User: The target is a GNAT family acetyltransferase from Polaribacter.

Target sequence: MKIRLSKIEDIPEIMIIINDAKTYLASLKIDQWQNGYPNAEQVENDINNGESYVVVNDENQIMATSMFTLRKEPTYKEVIDGNWVISEDDIYGVIHRMAIKKEHRKLGLATLLFDEFHQQLKKKTYKV

Starting binder: QNKFNVKALRKFMKKVYKELAKAKKPKEKKKLLKKLKGDEGGLKMRPVYDPDKDPAGVLVIMKKDKLPMIVPMDTVFD

Predicted complex (target, then binder):
């Protein structure tokens, strides 16, 4: 298994994973992702920004997807609770739209993605 | 080594979901979230919420290197 940047031609396969996740959330009566978001246009924007990732097997079949950015997102510049404040000057990462293919859940794919994104944040922060 | 503790994060995100479900108004959601903290599995975790924008999220800091990541509730990893 390996992580790579998503390509435009991956969008149909990514959307299958995302749509299956929407159905899964609905089966748990969770209100997340039930209004059309994420859609293919959002994934295309993530890809065009170089911020969309997939986990693939040896046959290049997509097993998981996620977006990750080091860009500032004004929505998260403040923390609701206490002394932990994220400001426009802080270096931080943001993860969006992660979904794991149903048959590949519990294989540690989320850990693989989080570890990759943590390493990118570390490199940005310490310039290594 | 130093694998990200996804189990700890998932557990804390469930707590955030449960608190958010208790209220519909942004002011009430903020009040409920103010008291939530996570310190488990090598992670320090706190909710983040902006009622004018997208869903609440979690600020996650790995204790070993204190690097911050934000994980909004638009993430499905179970």

Expert: All structures and binding outcomes here come from computation, and none is measured by experiment.

User: What does the first trial, p.Ile61Leu + p.Pro68Asp, do to the binder?

Expert: It is predicted to bind more weakly, so the starting design remains the template for further substitutions. Leu61 touches the target's Trp84, as isoleucine did. In strand 4, Asp68 keeps the backbone hydrogen bond to target Gly93 but trades proline's contacts with Ile86 and Tyr92 for a hydrogen bond to His118. A charge may suit these largely nonpolar surroundings poorly, though either substitution could be responsible.

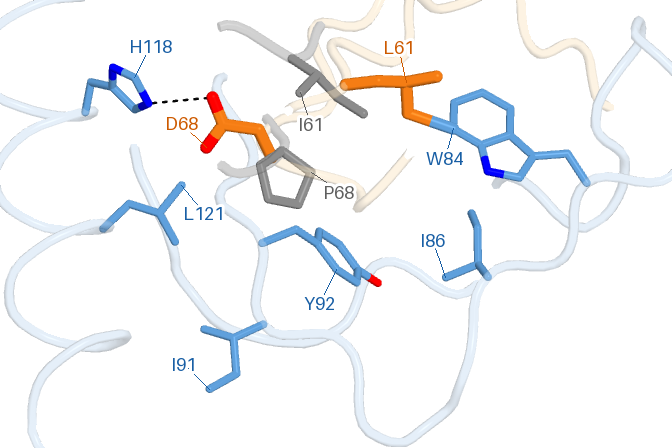
Substitutions p.Ile61Leu + p.Pro68Asp near target Trp84, Ile86, Tyr92 and His118, with old side chains gray, new ones orange and target residues blue. Each close-up shows one of several predicted models, with close polar atoms joined by dashes; the text follows the consensus of the predictions, so the two can differ.

User: And p.Pro68Tyr on its own?

Expert: This is predicted to be tolerated, without gain, and the template stays. Tyrosine also leaves the target's Ile86 and Tyr92 and hydrogen-bonds to Gly93 and His118, but it additionally rests against His118 and Leu121 as the pose shifts. That new packing may make up for the old.

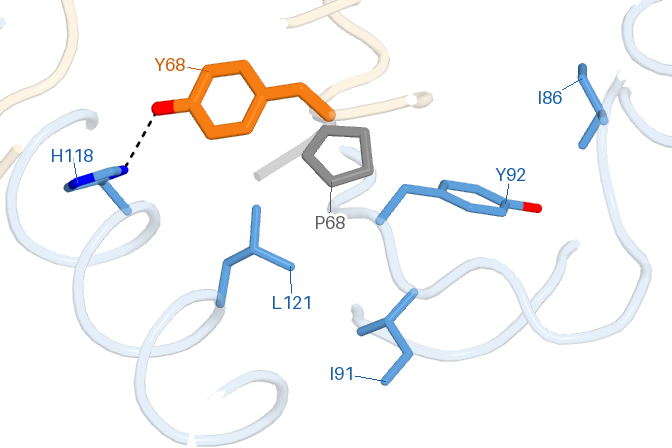
Substitution p.Pro68Tyr with target Ile86, Tyr92, His118 and Leu121.

User: What about p.Leu36Tyr?

Expert: Predicted binding is essentially unchanged, and it is not kept. Neither side chain at this binder loop position makes lasting contact with the target.

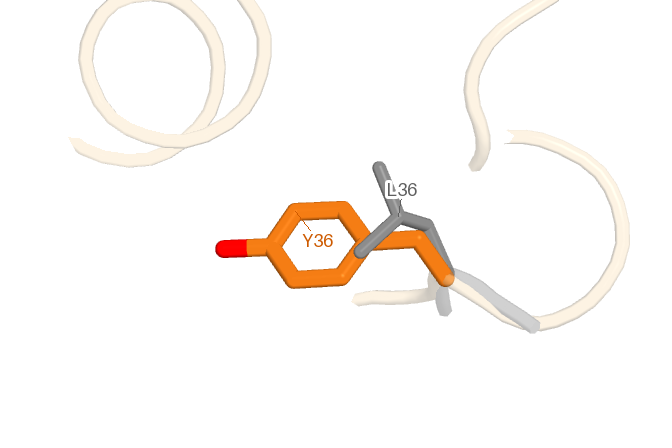
Substitution p.Leu36Tyr, with no target residue near enough to draw.

User: How does p.Leu32Lys fare?

Expert: The variant is predicted to bind more tightly and becomes the template. Position 32, in helix 2, has no stable target contact before or after. Elsewhere, binder Pro72 moves from the target's Val94 and His96 to Ile95, and binder Asp74 gains a hydrogen bond to Trp33. Any effect seems indirect, and the contacts do not settle its cause.

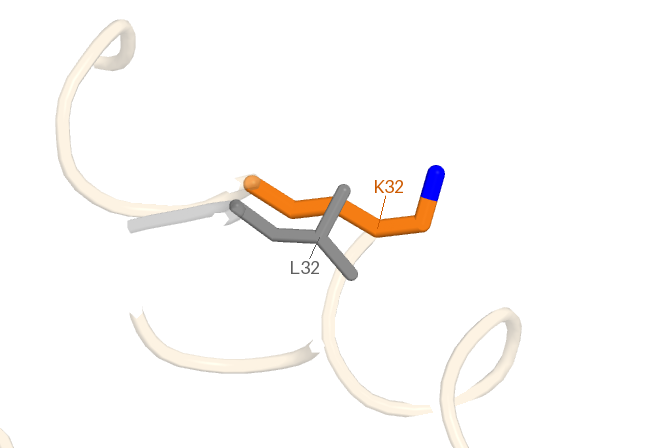
Substitution p.Leu32Lys, with no target residue close enough to show.

User: What comes of p.Tyr49Met + p.Pro55Arg?

Expert: The pair is predicted to be tolerated but no better, leaving the template as it is. In strand 2, Met49 retains tyrosine's contact with target Ile80 and adds a backbone hydrogen bond to Glu78. In strand 3, Arg55 gives up proline's contact with target Gln32 and only grazes Tyr76.

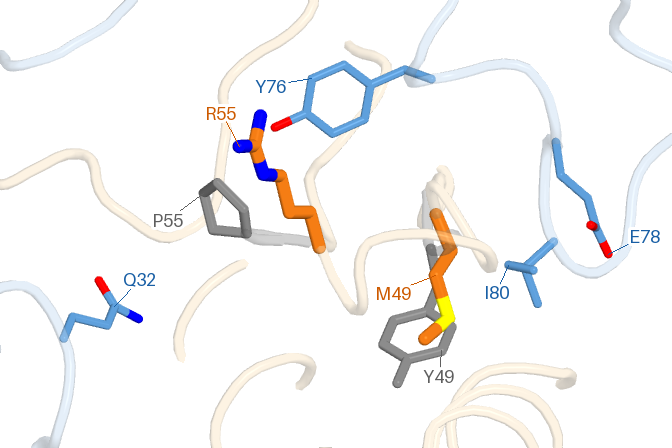
Substitutions p.Tyr49Met + p.Pro55Arg with target Gln32, Tyr76, Glu78 and Ile80.

User: And p.Leu33Val + p.Leu59Arg?

Expert: These are predicted to be severely damaging and are dropped. The complex can no longer be modelled reliably, so the new contacts are unknown. Binder Leu33 lay against target Ile80, while Leu59 in strand 3 met Val79, Trp84 and Ile86. Placing a charged arginine on that hydrophobic patch is a plausible cause, but the smaller valine may contribute.

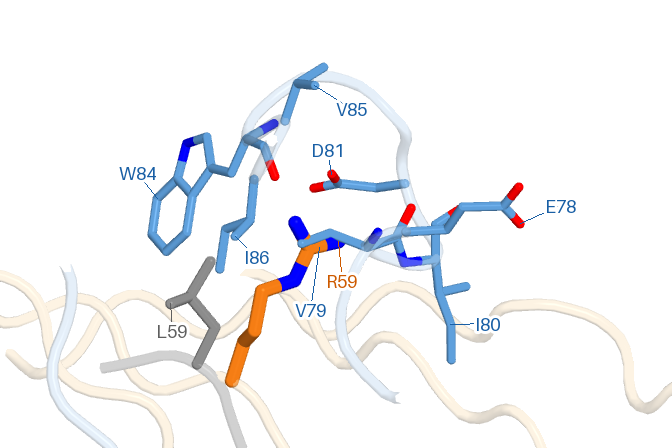
Substitution p.Leu59Arg, laid onto the earlier design's pose, with target Val79, Trp84 and Ile86.

User: What happens with p.Phe4Ile + p.Arg46Trp?

Expert: Weaker binding is predicted, so the template stands. Near the binder's N-terminus, Ile4 preserves the contact with target Phe114 and the backbone hydrogen bond to Asp115, and also reaches His118. In strand 2, Arg46 had a salt bridge with target Asp81 and leaned on Trp84, whereas tryptophan finds no lasting partner. That loss may matter, although this trial cannot separate the substitutions.

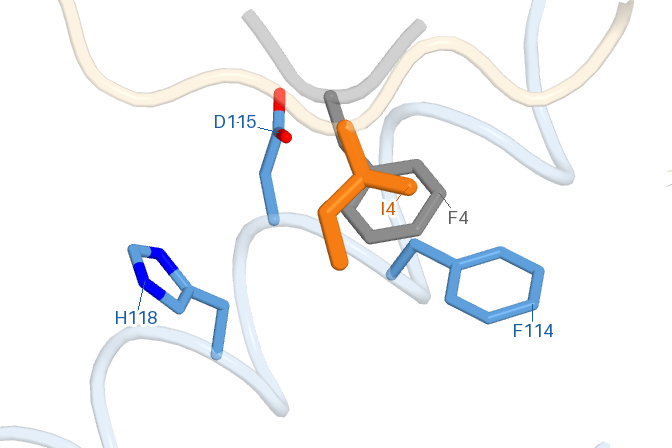
Substitution p.Phe4Ile with target Phe114, Asp115 and His118.

User: What about p.Tyr17Arg + p.Pro55Arg?

Expert: This combination is predicted to be advantageous, and both enter the template. In helix 1, Arg17 touches target Leu28 where tyrosine touched Ile30, while Arg55 only brushes the Gln32 that proline rested on. Binder Met69 also picks up target Phe68. Arg55 brought no gain alongside Met49, which points tentatively to Arg17, but no trial isolates it.

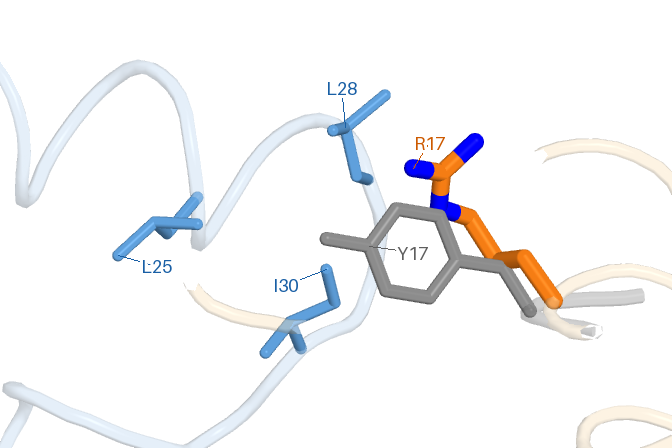
Substitution p.Tyr17Arg with target Leu25, Leu28 and Ile30.

User: How does p.Val6Gln + p.Lys44Val do?

Expert: The prediction is about level with the template, and neither is adopted. In helix 1, Gln6 loses valine's contact with target Ala110, stays against Phe114 and hydrogen-bonds to Thr111, whose hydroxyl suits a polar neighbor. Val44 touches the target's Trp84, as lysine did.

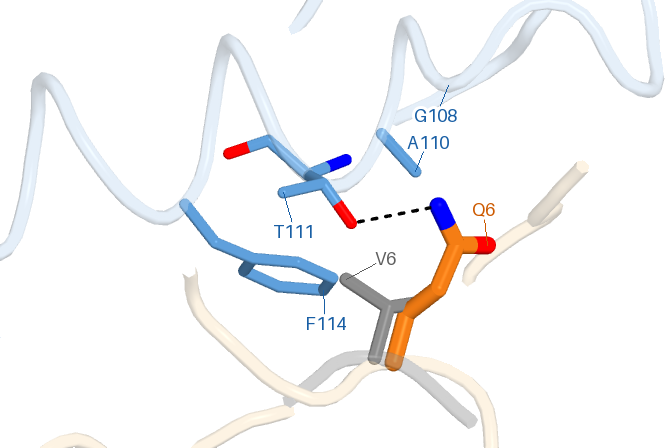
Substitution p.Val6Gln with target Ala110, Thr111 and Phe114.

User: And p.Leu9Lys + p.Leu67Val?

Expert: The variant is predicted to bind far more weakly and is discarded. Binder Leu67, in strand 4, spanned the target's His118, Leu121, Lys122, Thr125 and Tyr126, but the shorter valine reaches only Leu121 and Lys122. Lys9 still meets target Phe114, though it brings a charge where leucine offered a nonpolar surface. Both could weaken hydrophobic packing, in unknown proportions.

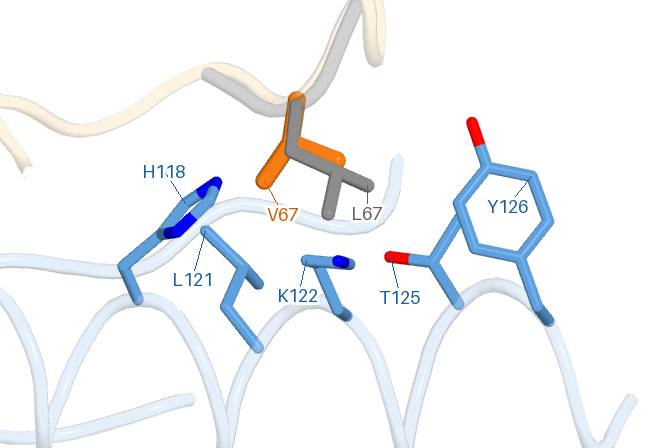
Substitution p.Leu67Val with target His118, Leu121, Lys122, Thr125 and Tyr126.

User: What does p.Asp50Glu + p.Val71Ala give?

Expert: It is predicted to be neutral, so the template carries on. Binder Glu50 keeps the contact with target Thr75, and Ala71 still reaches Phe114. Position 71 apparently manages with a smaller nonpolar side chain.

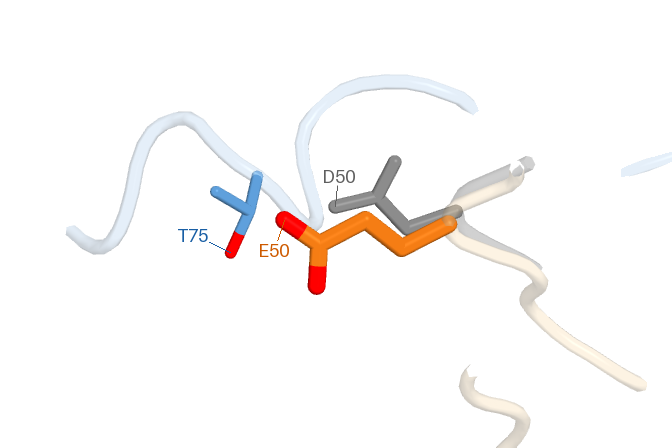
Substitution p.Asp50Glu with target Thr75.

User: What about p.Ile61Glu?

Expert: It is predicted to be tolerated, with no advantage, and is not retained. Glutamate in strand 3 lies against target Trp84 as isoleucine did, perhaps using its methylene groups while the charge stays exposed.

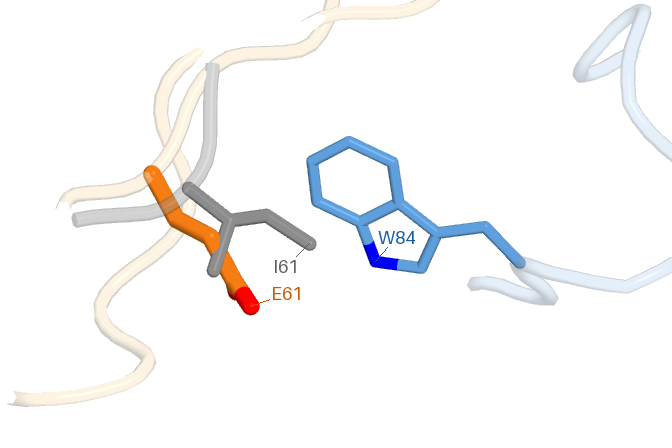
Substitution p.Ile61Glu with target Trp84.

User: And p.Met69Gln?

Expert: This substitution is predicted to be damaging, and methionine stays. From strand 4, Met69 contacted the target's Phe68, Gly93, Phe117 and His118. Glutamine keeps Gly93 and gains Leu121 but loses the rings. The side chains are similar in length, so a polar amide probably suits this aromatic pocket less well than methionine's thioether.

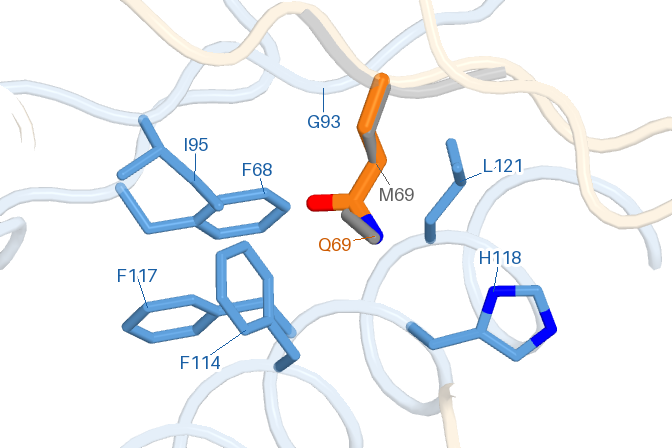
Substitution p.Met69Gln with target Phe68, Gly93, Phe117, His118 and Leu121.

User: What follows from p.Ala21Gly + p.Lys37Glu?

Expert: Little changes in predicted binding, and neither is carried forward. Binder position 21, in helix 1, stays clear of the target. Reversing the charge at loop position 37 removes a salt bridge to target Asp81, suggesting that this ion pair is dispensable.

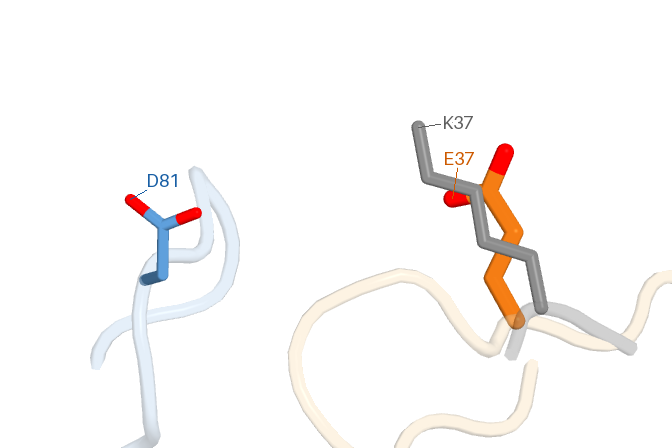
Substitution p.Lys37Glu with target Asp81.

User: How about p.Lys30Leu + p.Pro72Ala?

Expert: Tighter binding is predicted, and this becomes the template. Leu30, in helix 2, loses lysine's salt bridge to target Glu78 and forms no replacement. In strand 4, Pro72 simply rested against target Ile95, whereas Ala72 makes a backbone hydrogen bond with it and touches His96. Alanine has the backbone NH that proline lacks, so extended strand pairing is a likely explanation, though it is not tested alone. Binder Asp74 also gains a hydrogen bond to target Tyr37.

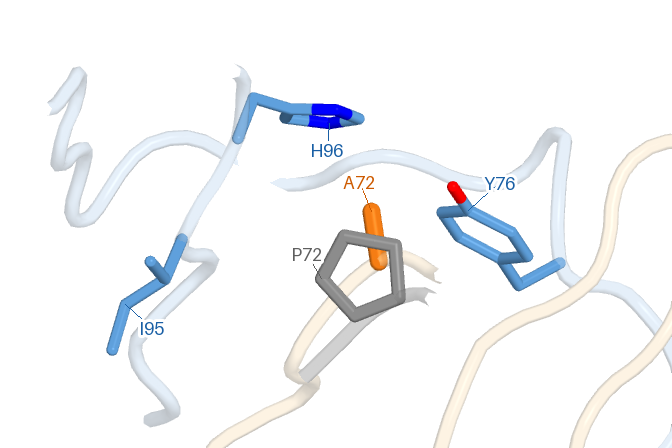
Substitution p.Pro72Ala with target Tyr76, Ile95 and His96.

User: What does p.Tyr49Met do by itself?

Expert: Binding is predicted to stay about the same, so the template keeps tyrosine. Binder Tyr49 only skimmed target Lys77, and methionine forms a backbone hydrogen bond with it. An added hydrogen bond evidently does not guarantee a gain.

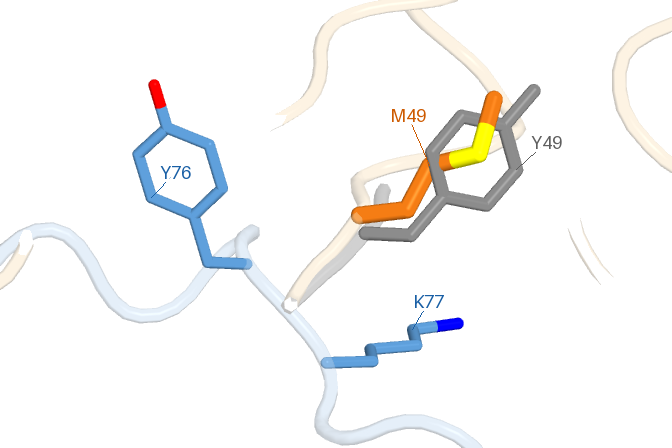
Substitution p.Tyr49Met with target Tyr76 and Lys77.

User: And p.Arg46Leu + p.Ala56Trp?

Expert: Both together are predicted to be tolerated, without displacing the template. Binder Arg46 by now has no salt bridge to lose and only glancing contact with target Ile80 and Trp84, while leucine settles against Ile80. Despite its bulk, Trp56 in strand 3 hardly reaches target Tyr76, much like alanine.

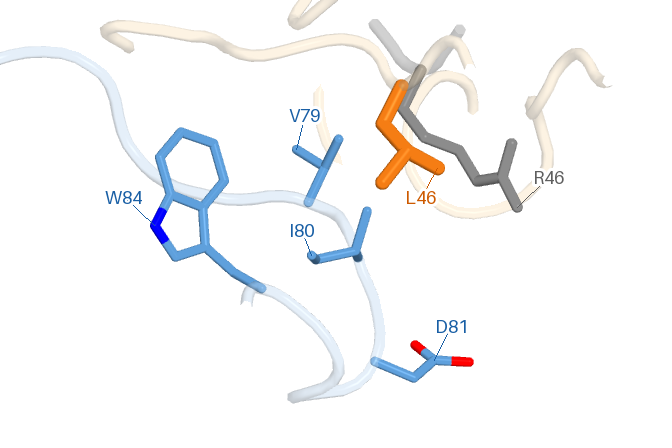
Substitution p.Arg46Leu with target Val79, Ile80, Asp81 and Trp84.

User: What about p.Gly38Ala + p.Ile61Glu?

Expert: No appreciable change is predicted, and the template is retained. Binder position 38, in strand 1, has no persistent target contact with either residue. Glu61 this time loses touch with target Trp84, suggesting that position 61 contributes little.

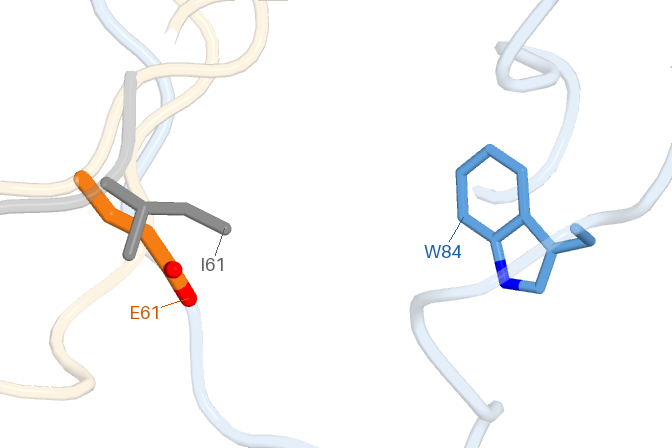
Substitution p.Ile61Glu beside target Trp84.

User: Which design is best overall?

Expert: The template carrying p.Tyr17Arg + p.Lys30Leu + p.Leu32Lys + p.Pro55Arg + p.Pro72Ala. It is predicted to bind far more tightly than the start, with a confidently modelled interface.

Final binder: QNKFNVKALRKFMKKVRKELAKAKKPKEKLKKLKKLKGDEGGLKMRPVYDPDKDRAGVLVIMKKDKLPMIVAMDTVFD

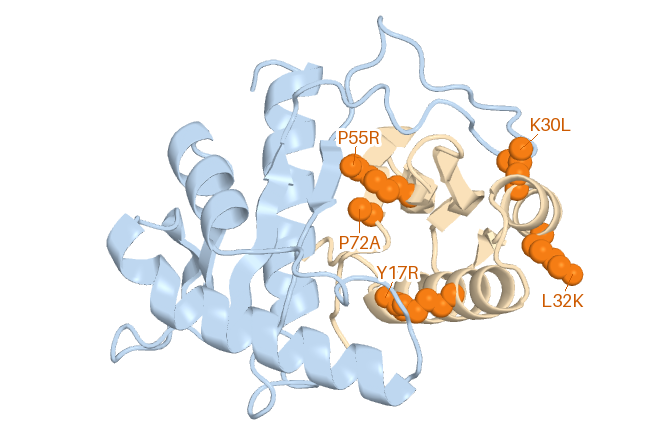
The whole final complex, with the target pale blue, the binder pale orange and side chains that differ from the start as orange spheres.

User: What does this target want from a binder?

Expert: The predictions favor a strand that pairs with the target's Gly93 and Ile95 through binder positions 68, 70 and 72, with alanine apparently preferable to proline at 72. They favor nonpolar side chains around it: Met69 in the pocket by target Phe117 and His118, Leu67 along the helix from His118 to Tyr126, and Leu59 against Trp84 and Ile86. Binder Phe4, Val6, Leu9, Val71 and Phe77 surround target Phe114.

In the loop after the strand, binder Asp74 hydrogen-bonds to target Tyr37 and His96 and forms a salt bridge with Arg97, while Val76 nestles against Ala21, Tyr24, Leu25 and Trp33. These look worth preserving, although no trial varies them.

The clearest thing to avoid is a polar replacement for binder Met69. Charges at binder positions 9, 59 and 68, a shorter side chain at 67 and tryptophan at 46 are also suspect, though each appears only in a paired substitution. Binder positions 36, 49 and 61 accept the changes tried, and the salt bridges from Lys30 and Lys37 appear expendable.